Reading a Designed Interface on a DUF4019 Domain, One Replacement at a Time

The target today is a DUF4019 domain-containing protein from Parasphingorhabdus, and the sequence we work with may be only one domain of it. DUF stands for domain of unknown function, so we reason from its surface and not from its biology.

The target sequence: MTEGAEMAETAVERLHMDYNAERFDKIYDAATKEYKAATTREMNNRLFKTIRKRLGKVVDAKRTGWNVNATTNGTFVSLVYETEFEKGKGQESYQMKVYDGSAKMNGFNVNSPELMVELEE

The site brings together three pieces of the target. One is a helical stretch from Glu34 to Arg54, with the short Thr39-Thr40 loop inside it. The second is strand residues around Gln95 and Asn106 to Val110. The third is the tail, Leu115 to Glu121. It is a mixed surface: greasy side chains such as Met43, Leu47, Ile51 and Val117 sit beside the positive charges of Lys53, Arg46 and Arg54, with exposed backbone nearby.

The binder is a 90-residue helical miniprotein. Its first helix runs along the Ala37 to Arg46 region, its fourth lies over Leu47 to Arg54 and the tail, and its two ends reach toward the strands.

The starting design: EERFSVTSATIYGHFADAIYKFLEKNGWGEISLEELVRFVKSQIGKFASPEQKRAGAFFANQLILLFLRAKKKGQTITEEDFLLAFISLN

In silico complex, binder last:
């Protein structure tokens, strides 16, 4: 695994710590300019708060895949996790932008049965 | 599946925020489907690229379907239902 991918993995570990502590502003502040331009702080916090409510804290996370894509707009690392939460399991994916000495979250996705909309019968 | 998993969530944040605020202002259970569709179409028009417009239309259609299912059951869409739908469609 490359140094950029290792930095990206480290940044996800920090994100999980902030998520567990419900420090959602810190997740937003640490993200790329592109992420901040694409979404608001309020929406970022609402999404993570909803996930946190439905799934609870991250208990364990296993990276099951990664790839690096070097583009004219920068170097990006995609990471995929099988993640155990307090209330259920989920698959996470992160797109991380690599800088000299750091990686920043540029986007994320979480899939889990616990996040499905349920309507009464 | 790199196509829309992470980028879609990022691209739609302002769009989702505008719809969220519209629903919050007008009452989560009180807005008509016609009003929702009209507002969502106006927001799709604000995207700069055809790719973003197509992605916005996809989310809009899924949201409209959720509203239709809820109305058929005599239910209303809550704040949480909207956020979960947005998360699950990214």
């Amino acid at each position: 695994m490359t140094e950029g991918a290792e930095m990206a993995e480290t940044a996800v570990e920090r994100l999980h710590m902030d998520y567990n502590a419900e420090r959602f502003d810190k997740i937003y502040d640490a993200a790329t300019k592109e992420y901040k331009a694409a979404t608001t702080r309020e929406m970022n916090n609402r999404l993570f708060k909803t996930i946190r409510k439905r799934l609870g804290k991250v208990v364990d996370a296993k990276r099951t895949g990664w790839n690096v894509n070097a583009t004219t707009n920068g170097t990006f690392v995609s990471l995929v996790y099988e993640t155990e939460f307090e209330k259920g399991k989920g698959q996470e994916s992160y797109q991380m932008k690599v800088y000299d000495g750091s990686a920043k979250m540029n986007g994320f996705n979480v899939n889990s049965p616990e996040l499905m909309v349920e309507l009464e019968e | 599946e790199e196509r829309f998993s992470v980028t879609s969530a990022t691209i739609y944040g302002h769009f989702a925020d505008a719809i969220y605020k519209f629903l919050e202002k007008n009452g989560w259970g009180e807005i008509s489907l016609e009003e929702l569709v009209r507002f969502v179409k106006s927001q799709i028009g604000k995207f700069a690229s055809p790719e973003q417009k197509r992605a916005g239309a996809f989310f809009a259609n899924q949201l409209i379907l959720l509203f239709l299912r809820a109305k058929k059951k005599g239910q209303t869409i809550t704040e949480e239902d909207f956020l979960l739908a947005f998360i699950s469609l990214n």

The structures are computed, and so is every effect on binding, which rests on how a structure prediction model scored the interface; nothing here is measured. Each trial changes the parent sequence, meaning the best design so far.

Trial 1 is the replacement L84V, and computed binding stays about level, so the parent sequence is unchanged. Leu84 of the binder sits in helix 4, against the target's Thr50, Arg54, Leu115 and Val117. Val84 gives up Thr50 and Arg54 but keeps the tail, touching Leu115, Met116 and Val117. Perhaps a smaller greasy side chain is still enough for this greasy patch.

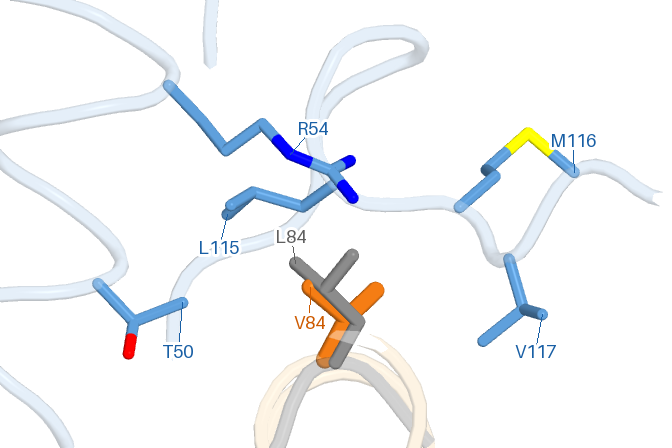
L84V in close-up, with the old side chain gray, the new one orange and target residues Thr50, Arg54, Leu115, Met116 and Val117 blue. These views use one predicted model apiece and draw its polar contacts as dashes; the description keeps to bonds found in a majority of the models.

Trial 2 is the replacement Y20A, which is a poorer predicted binder, and the parent sequence stays. Tyr20, in helix 1, lies against the target's Met43 and Arg46. Ala20 only grazes Arg46. Around it the binder rearranges: Glu79 takes up a salt bridge with Arg46 while Asp17 loses its own, and Leu83 moves onto Met43. The likely reason for the loss is size, since alanine is too small to cover what tyrosine covered.

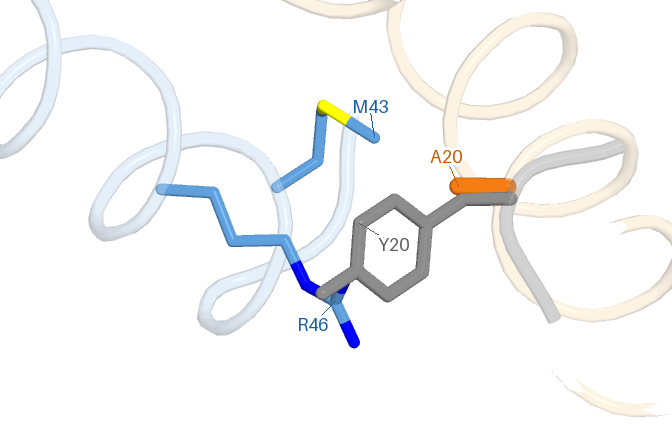
Y20A in close-up, with target residues Met43 and Arg46.

Trial 3 returns to position 84 with L84Y. This is expected to be a much weaker binder, and the parent sequence stands. Leu84 had its place between Thr50, Arg54 and the tail; with Tyr84 the model no longer settles on a placement it trusts, so there are no new contacts to read. One plausible reading is that the bulkier ring does not fit where leucine did.

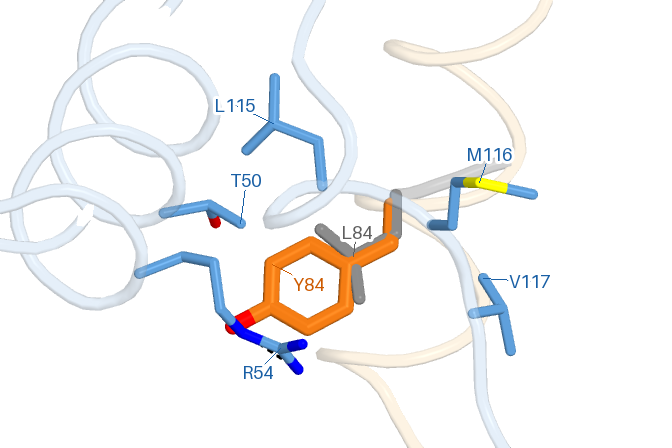
L84Y in close-up, with target residues Thr50, Arg54, Leu115, Met116 and Val117.

Trial 4 is H14S, and predicted binding is essentially unmoved; the parent sequence carries on. His14 is in helix 1, beside the target's Ala37 and Ala38. Its side chain hydrogen-bonds to the backbone of Ala37, and its own backbone pairs with that of Ala38. Ser14 keeps the backbone pairing, and its side chain now bonds to the backbone of Ala38 instead. A small polar group seems able to stand in for the histidine here.

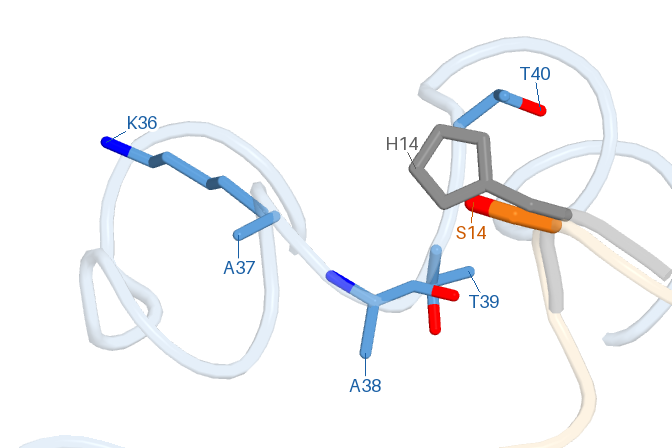
H14S in close-up, with target residues Lys36, Ala37, Ala38, Thr39 and Thr40.

Trial 5 is S88N, and computed binding goes up, so Asn88 joins the parent sequence. Ser88, near the end of helix 4, has no lasting contact with the target. The Asn88 side chain hydrogen-bonds to the backbone of the target's Leu115. His14, far along the binder, also picks up a bond to the backbone of Thr39. Asparagine's longer polar side chain probably reaches what serine's cannot.

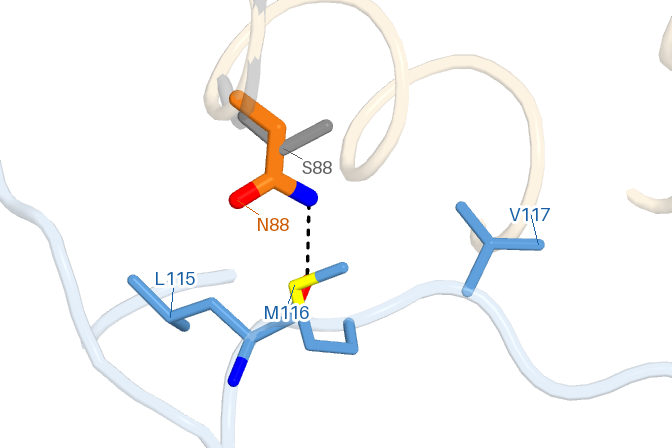
S88N in close-up, with target residues Leu115, Met116 and Val117.

Trial 6 is H14R, a predicted gain, and Arg14 is carried forward alongside Asn88. His14 was bonding to the backbone of the target's Ala37 and Thr39. Arg14 does both and adds the backbone of Lys36, while also lying against Ala37, Ala38, Thr39 and Thr40. The backbone pairing with Ala38 survives. The gain may come from arginine's length and its capacity for several hydrogen bonds at once.

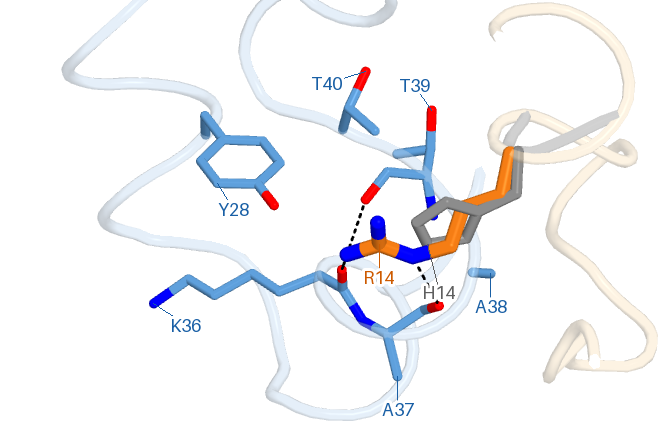
H14R in close-up, with target residues Tyr28, Lys36, Ala37, Ala38, Thr39 and Thr40.

Trial 7 is E79L, and computed binding drops sharply; the parent sequence holds. Glu79, at the start of helix 4, makes no steady contact of its own, and Leu79 does little more than brush the target's Arg46. Yet Asp17 loses its salt bridge with Arg46, and Tyr20 comes away from Met43. Removing a negative charge close to a positive arginine is a reasonable suspect, though the contacts alone hardly account for so large a fall.

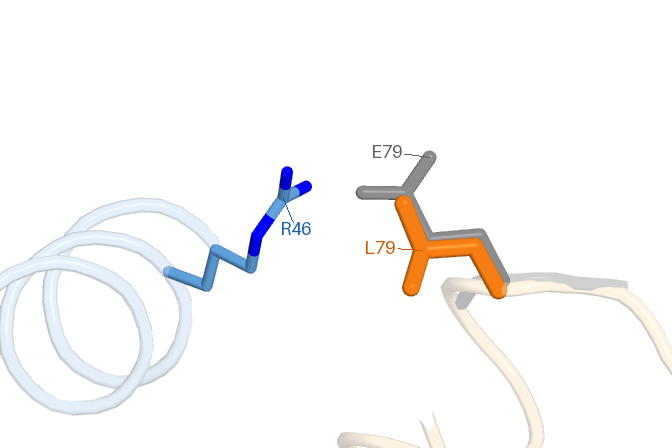
E79L in close-up, with target residue Arg46.

Trial 8 is A9P, with no real change in predicted binding, so Ala9 remains in the parent sequence. This residue is in the binder's opening loop, where it just reaches the target's Phe108. Pro9 settles against Gln95 and Gly107 instead. The extra contact brings no visible benefit, and the contacts do not say why.

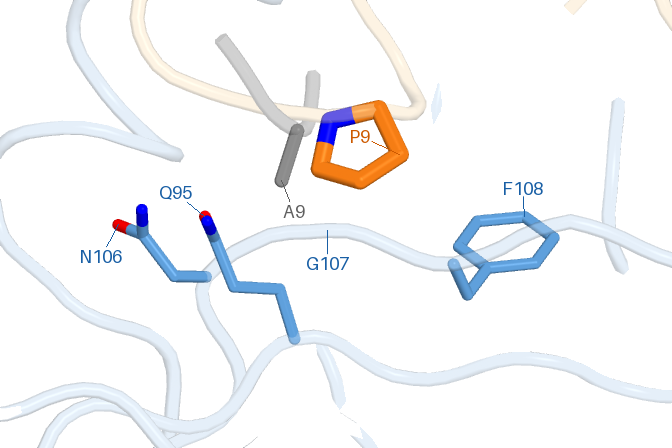
A9P in close-up, with target residues Gln95, Asn106, Gly107 and Phe108.

Trial 9 is Y20S, expected to be a much weaker binder, and it is set aside. Ser20 hydrogen-bonds with the target's Arg46 but no longer covers Met43. Once more Glu79 gains a salt bridge with Arg46 as Asp17 loses one, and Leu83 shifts onto Met43, while Leu84 comes off Val117. A single small polar contact seems a poor exchange for a broad aromatic surface.

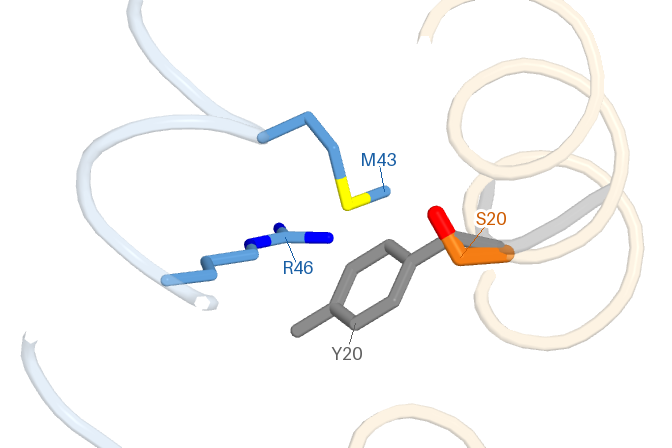
Y20S in close-up, with target residues Met43 and Arg46.

Trial 10 is S8L, a predicted loss, and the parent sequence does not change. Ser8, in the opening loop, has only a light touch on the target's Gln95. Leu8 has no steady contact at all. A greasy side chain that finds no greasy partner may simply be out of place here.

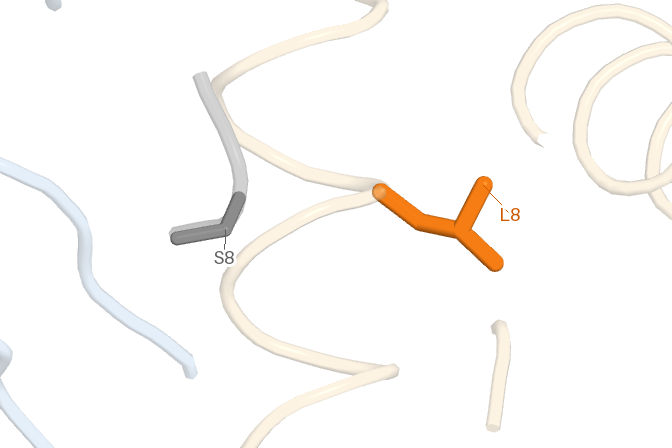
S8L in close-up, the old binder laid onto the new pose, with no target residue close enough to be drawn.

Trial 11 is L84P, and computed binding falls a long way; Leu84 stays. As with tyrosine at this position, the model offers no placement worth trusting, so the contacts with Thr50, Arg54, Leu115 and Val117 cannot be followed. Proline is a well-known helix breaker, and position 84 is within helix 4, so damage to the helix is the likely cause.

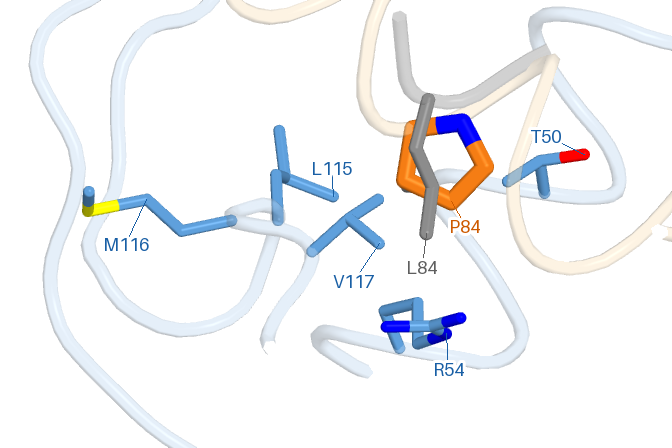
L84P in close-up, with target residues Thr50, Arg54, Leu115, Met116 and Val117.

Trial 12 is G13A, a poorer predicted binder, and the parent sequence keeps its glycine. Gly13, in helix 1, lightly touches the target's Ala38, Thr39 and Met43. Ala13 rests more firmly on Thr39 but loses the other two. The added methyl group is small, but perhaps there is little room for it so close to the target.

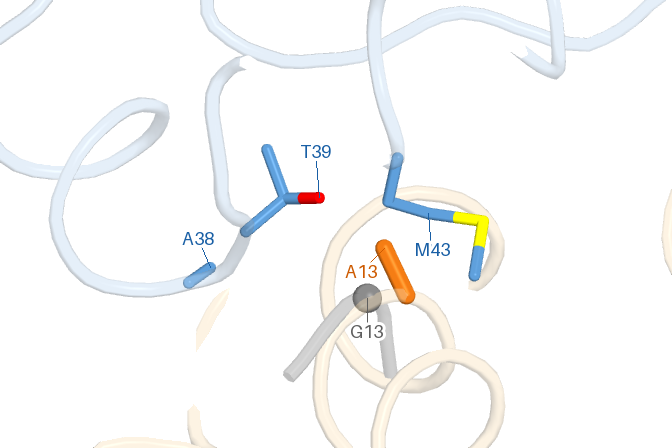
G13A in close-up, with target residues Ala38, Thr39 and Met43.

Trial 13 is Y20Q, and it is expected to be a far weaker binder, so it goes no further. Gln20 both lies against the target's Arg46 and hydrogen-bonds with it, but it gives up Met43. Other residues pick up contacts: Ala16 on Met43, Lys73 on Leu119, Phe4 on Ser78. These do not make up the difference. Satisfying Arg46 alone appears insufficient when the aromatic ring is gone.

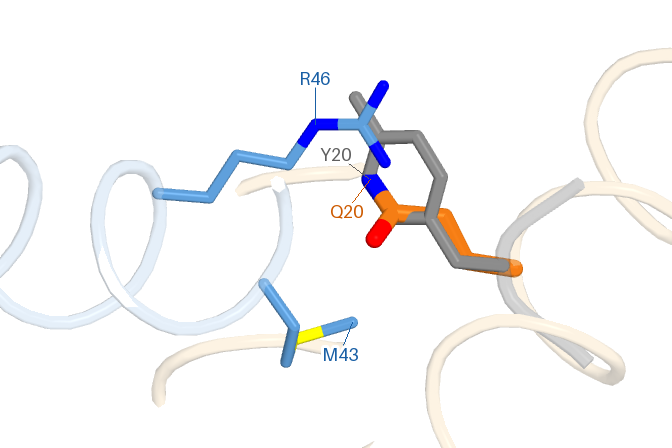
Y20Q in close-up, with target residues Met43 and Arg46.

Trial 14 is Y20W, and here too computed binding goes down steeply; Tyr20 remains. Tryptophan is aromatic, but Trp20 only skims the target's Arg46 and leaves Met43. Glu79 gains a salt bridge with Arg46, while Arg14 loses its bonds to the backbone of Lys36 and Thr39. The larger ring system probably does not fit the space that tyrosine fills.

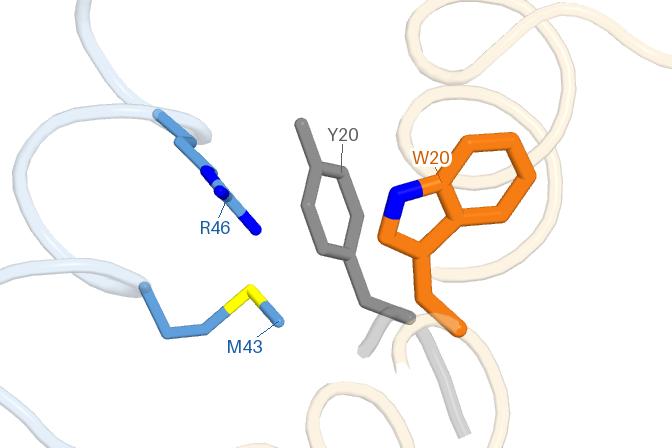
Y20W in close-up, with target residues Met43 and Arg46.

Trial 15 is A9V, and predicted binding is again about even, leaving the parent sequence alone. Val9 lies against the target's Leu47 and Phe108, where Ala9 merely grazed Phe108, and Ala70 gains contact with Leu119. As with proline here, more contact does not translate into a better prediction, and the reason is not apparent.

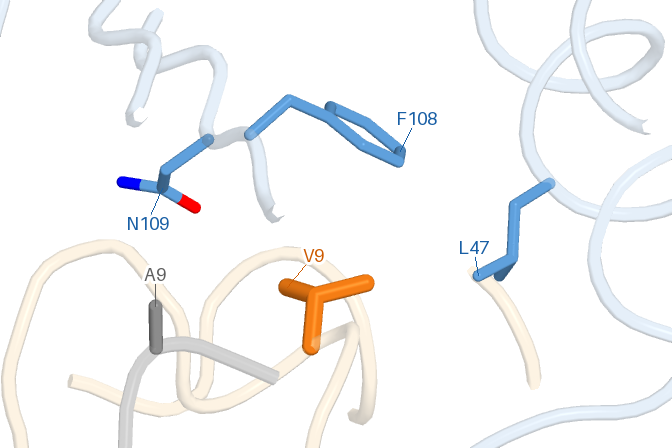
A9V in close-up, the old binder laid onto the new pose, with target residues Leu47, Phe108 and Asn109.

Trial 16 is I87G, a large predicted loss, and Ile87 is retained. Ile87, in helix 4, nestles against the target's Leu47, Thr50 and Ile51. With Gly87 the model cannot place the binder reliably. Glycine has no side chain to bury, and it also loosens helices; either could be responsible.

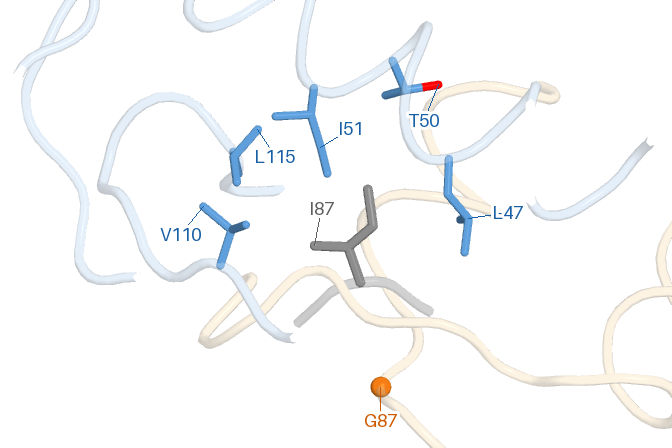
I87G in close-up, the variant laid onto the earlier design's pose, with target residues Leu47, Thr50, Ile51, Val110 and Leu115.

Trial 17 is F4Y, which is a better predicted binder, and Tyr4 enters the parent sequence. Neither Phe4 nor Tyr4, in the opening loop, holds a steady contact with the target. The changes are elsewhere: Asp17 gains a hydrogen bond with Thr40 but moves off Met43, Phe86 reaches Met43, Ala70 reaches Leu119, and Arg14 leaves Ala37. How one added hydroxyl would bring this about is not something the contacts explain.

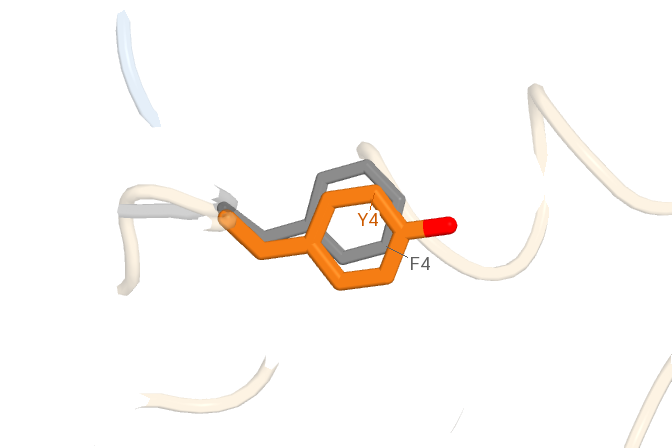
F4Y in close-up, with no target residue close enough to be drawn.

Trial 18 is E79L, the same replacement as in trial 7 but now with Tyr4 present, and computed binding again falls heavily. The parent sequence stays. This time Leu79 does lie against the target's Arg46. Meanwhile Thr10 loses its side-chain bond to the backbone of Asn106, and Asp17 ends up near Glu42, another negative charge. Leucine cannot offer Arg46 the opposite charge that glutamate can, which fits both attempts.

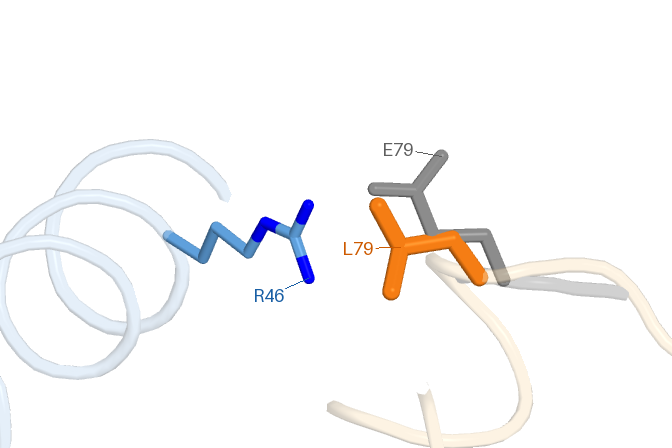
E79L in close-up on the later parent sequence, with target residue Arg46.

Trial 19 is V6Y, expected to be a weaker binder, so Val6 is kept. Val6, in the opening loop, barely reaches the target's Ala38, and Tyr6 finds no steady contact. Asp17 returns to Met43, but Ala70 loses Leu119. Tyrosine's bulk may be hard to accommodate here, though the contacts give only a weak case.

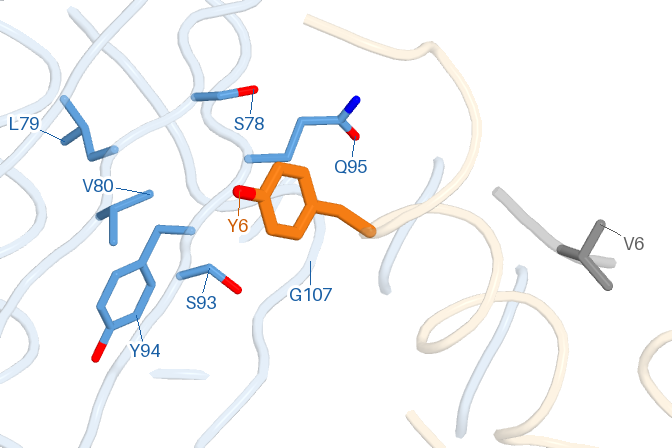
V6Y in close-up, the old binder laid onto the new pose, with target residues Ser78, Leu79, Val80, Ser93, Tyr94, Gln95 and Gly107.

That was the last trial. The overall best is the parent sequence from trial 17, which carries S88N, H14R and F4Y, and it is expected to be a much stronger binder than the starting design.

The final design: EERYSVTSATIYGRFADAIYKFLEKNGWGEISLEELVRFVKSQIGKFASPEQKRAGAFFANQLILLFLRAKKKGQTITEEDFLLAFINLN

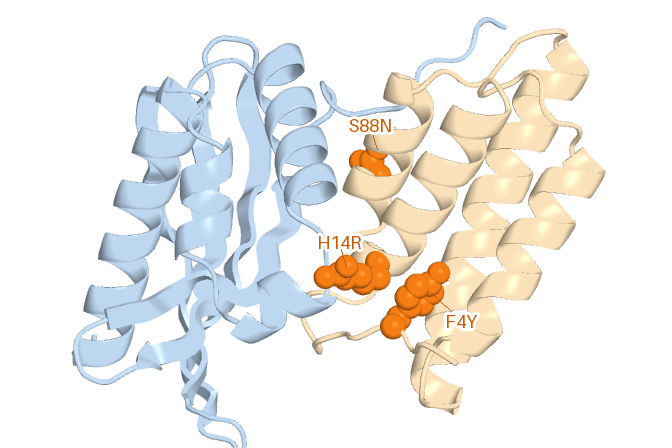
The whole final complex, with the target pale blue, the binder pale orange and the side chains that differ from the start as orange spheres.

So what does this target want from a binder, as far as the predictions go? Next to Met43 and Arg46 they favor tyrosine at position 20. Alanine, serine, glutamine and tryptophan all lose there, so neither polarity nor an aromatic ring is enough by itself. Over Thr50, Ile51 and the tail, they favor greasy side chains of moderate size on an intact helix 4: leucine or valine at 84, and isoleucine at 87, where only glycine was tried as an alternative. Tyrosine and proline at 84 are best avoided.

Exposed target backbone rewards polar side chains that can reach it. Arginine at 14 serves the Lys36 to Thr39 stretch, with histidine and serine roughly equal behind it, and asparagine at 88 serves Leu115. Around Arg46, negative charge looks worth keeping: replacing Glu79 with leucine fails twice, even though glutamate itself shows no steady contact in the parent sequence. Asp17 pairs with Arg46, and Glu80 with Lys53 and Arg54; both make chemical sense, but neither was tested directly.

In the opening loop, position 9 tolerates change without repaying it, while larger side chains at 6 and 8 are disfavored, as is even a methyl group at 13 in helix 1. Tyrosine at 4 is favored for reasons that remain open. The broader lesson is that more contacts do not guarantee a better prediction; what counts more here is a side chain whose size and charge suit its neighbors.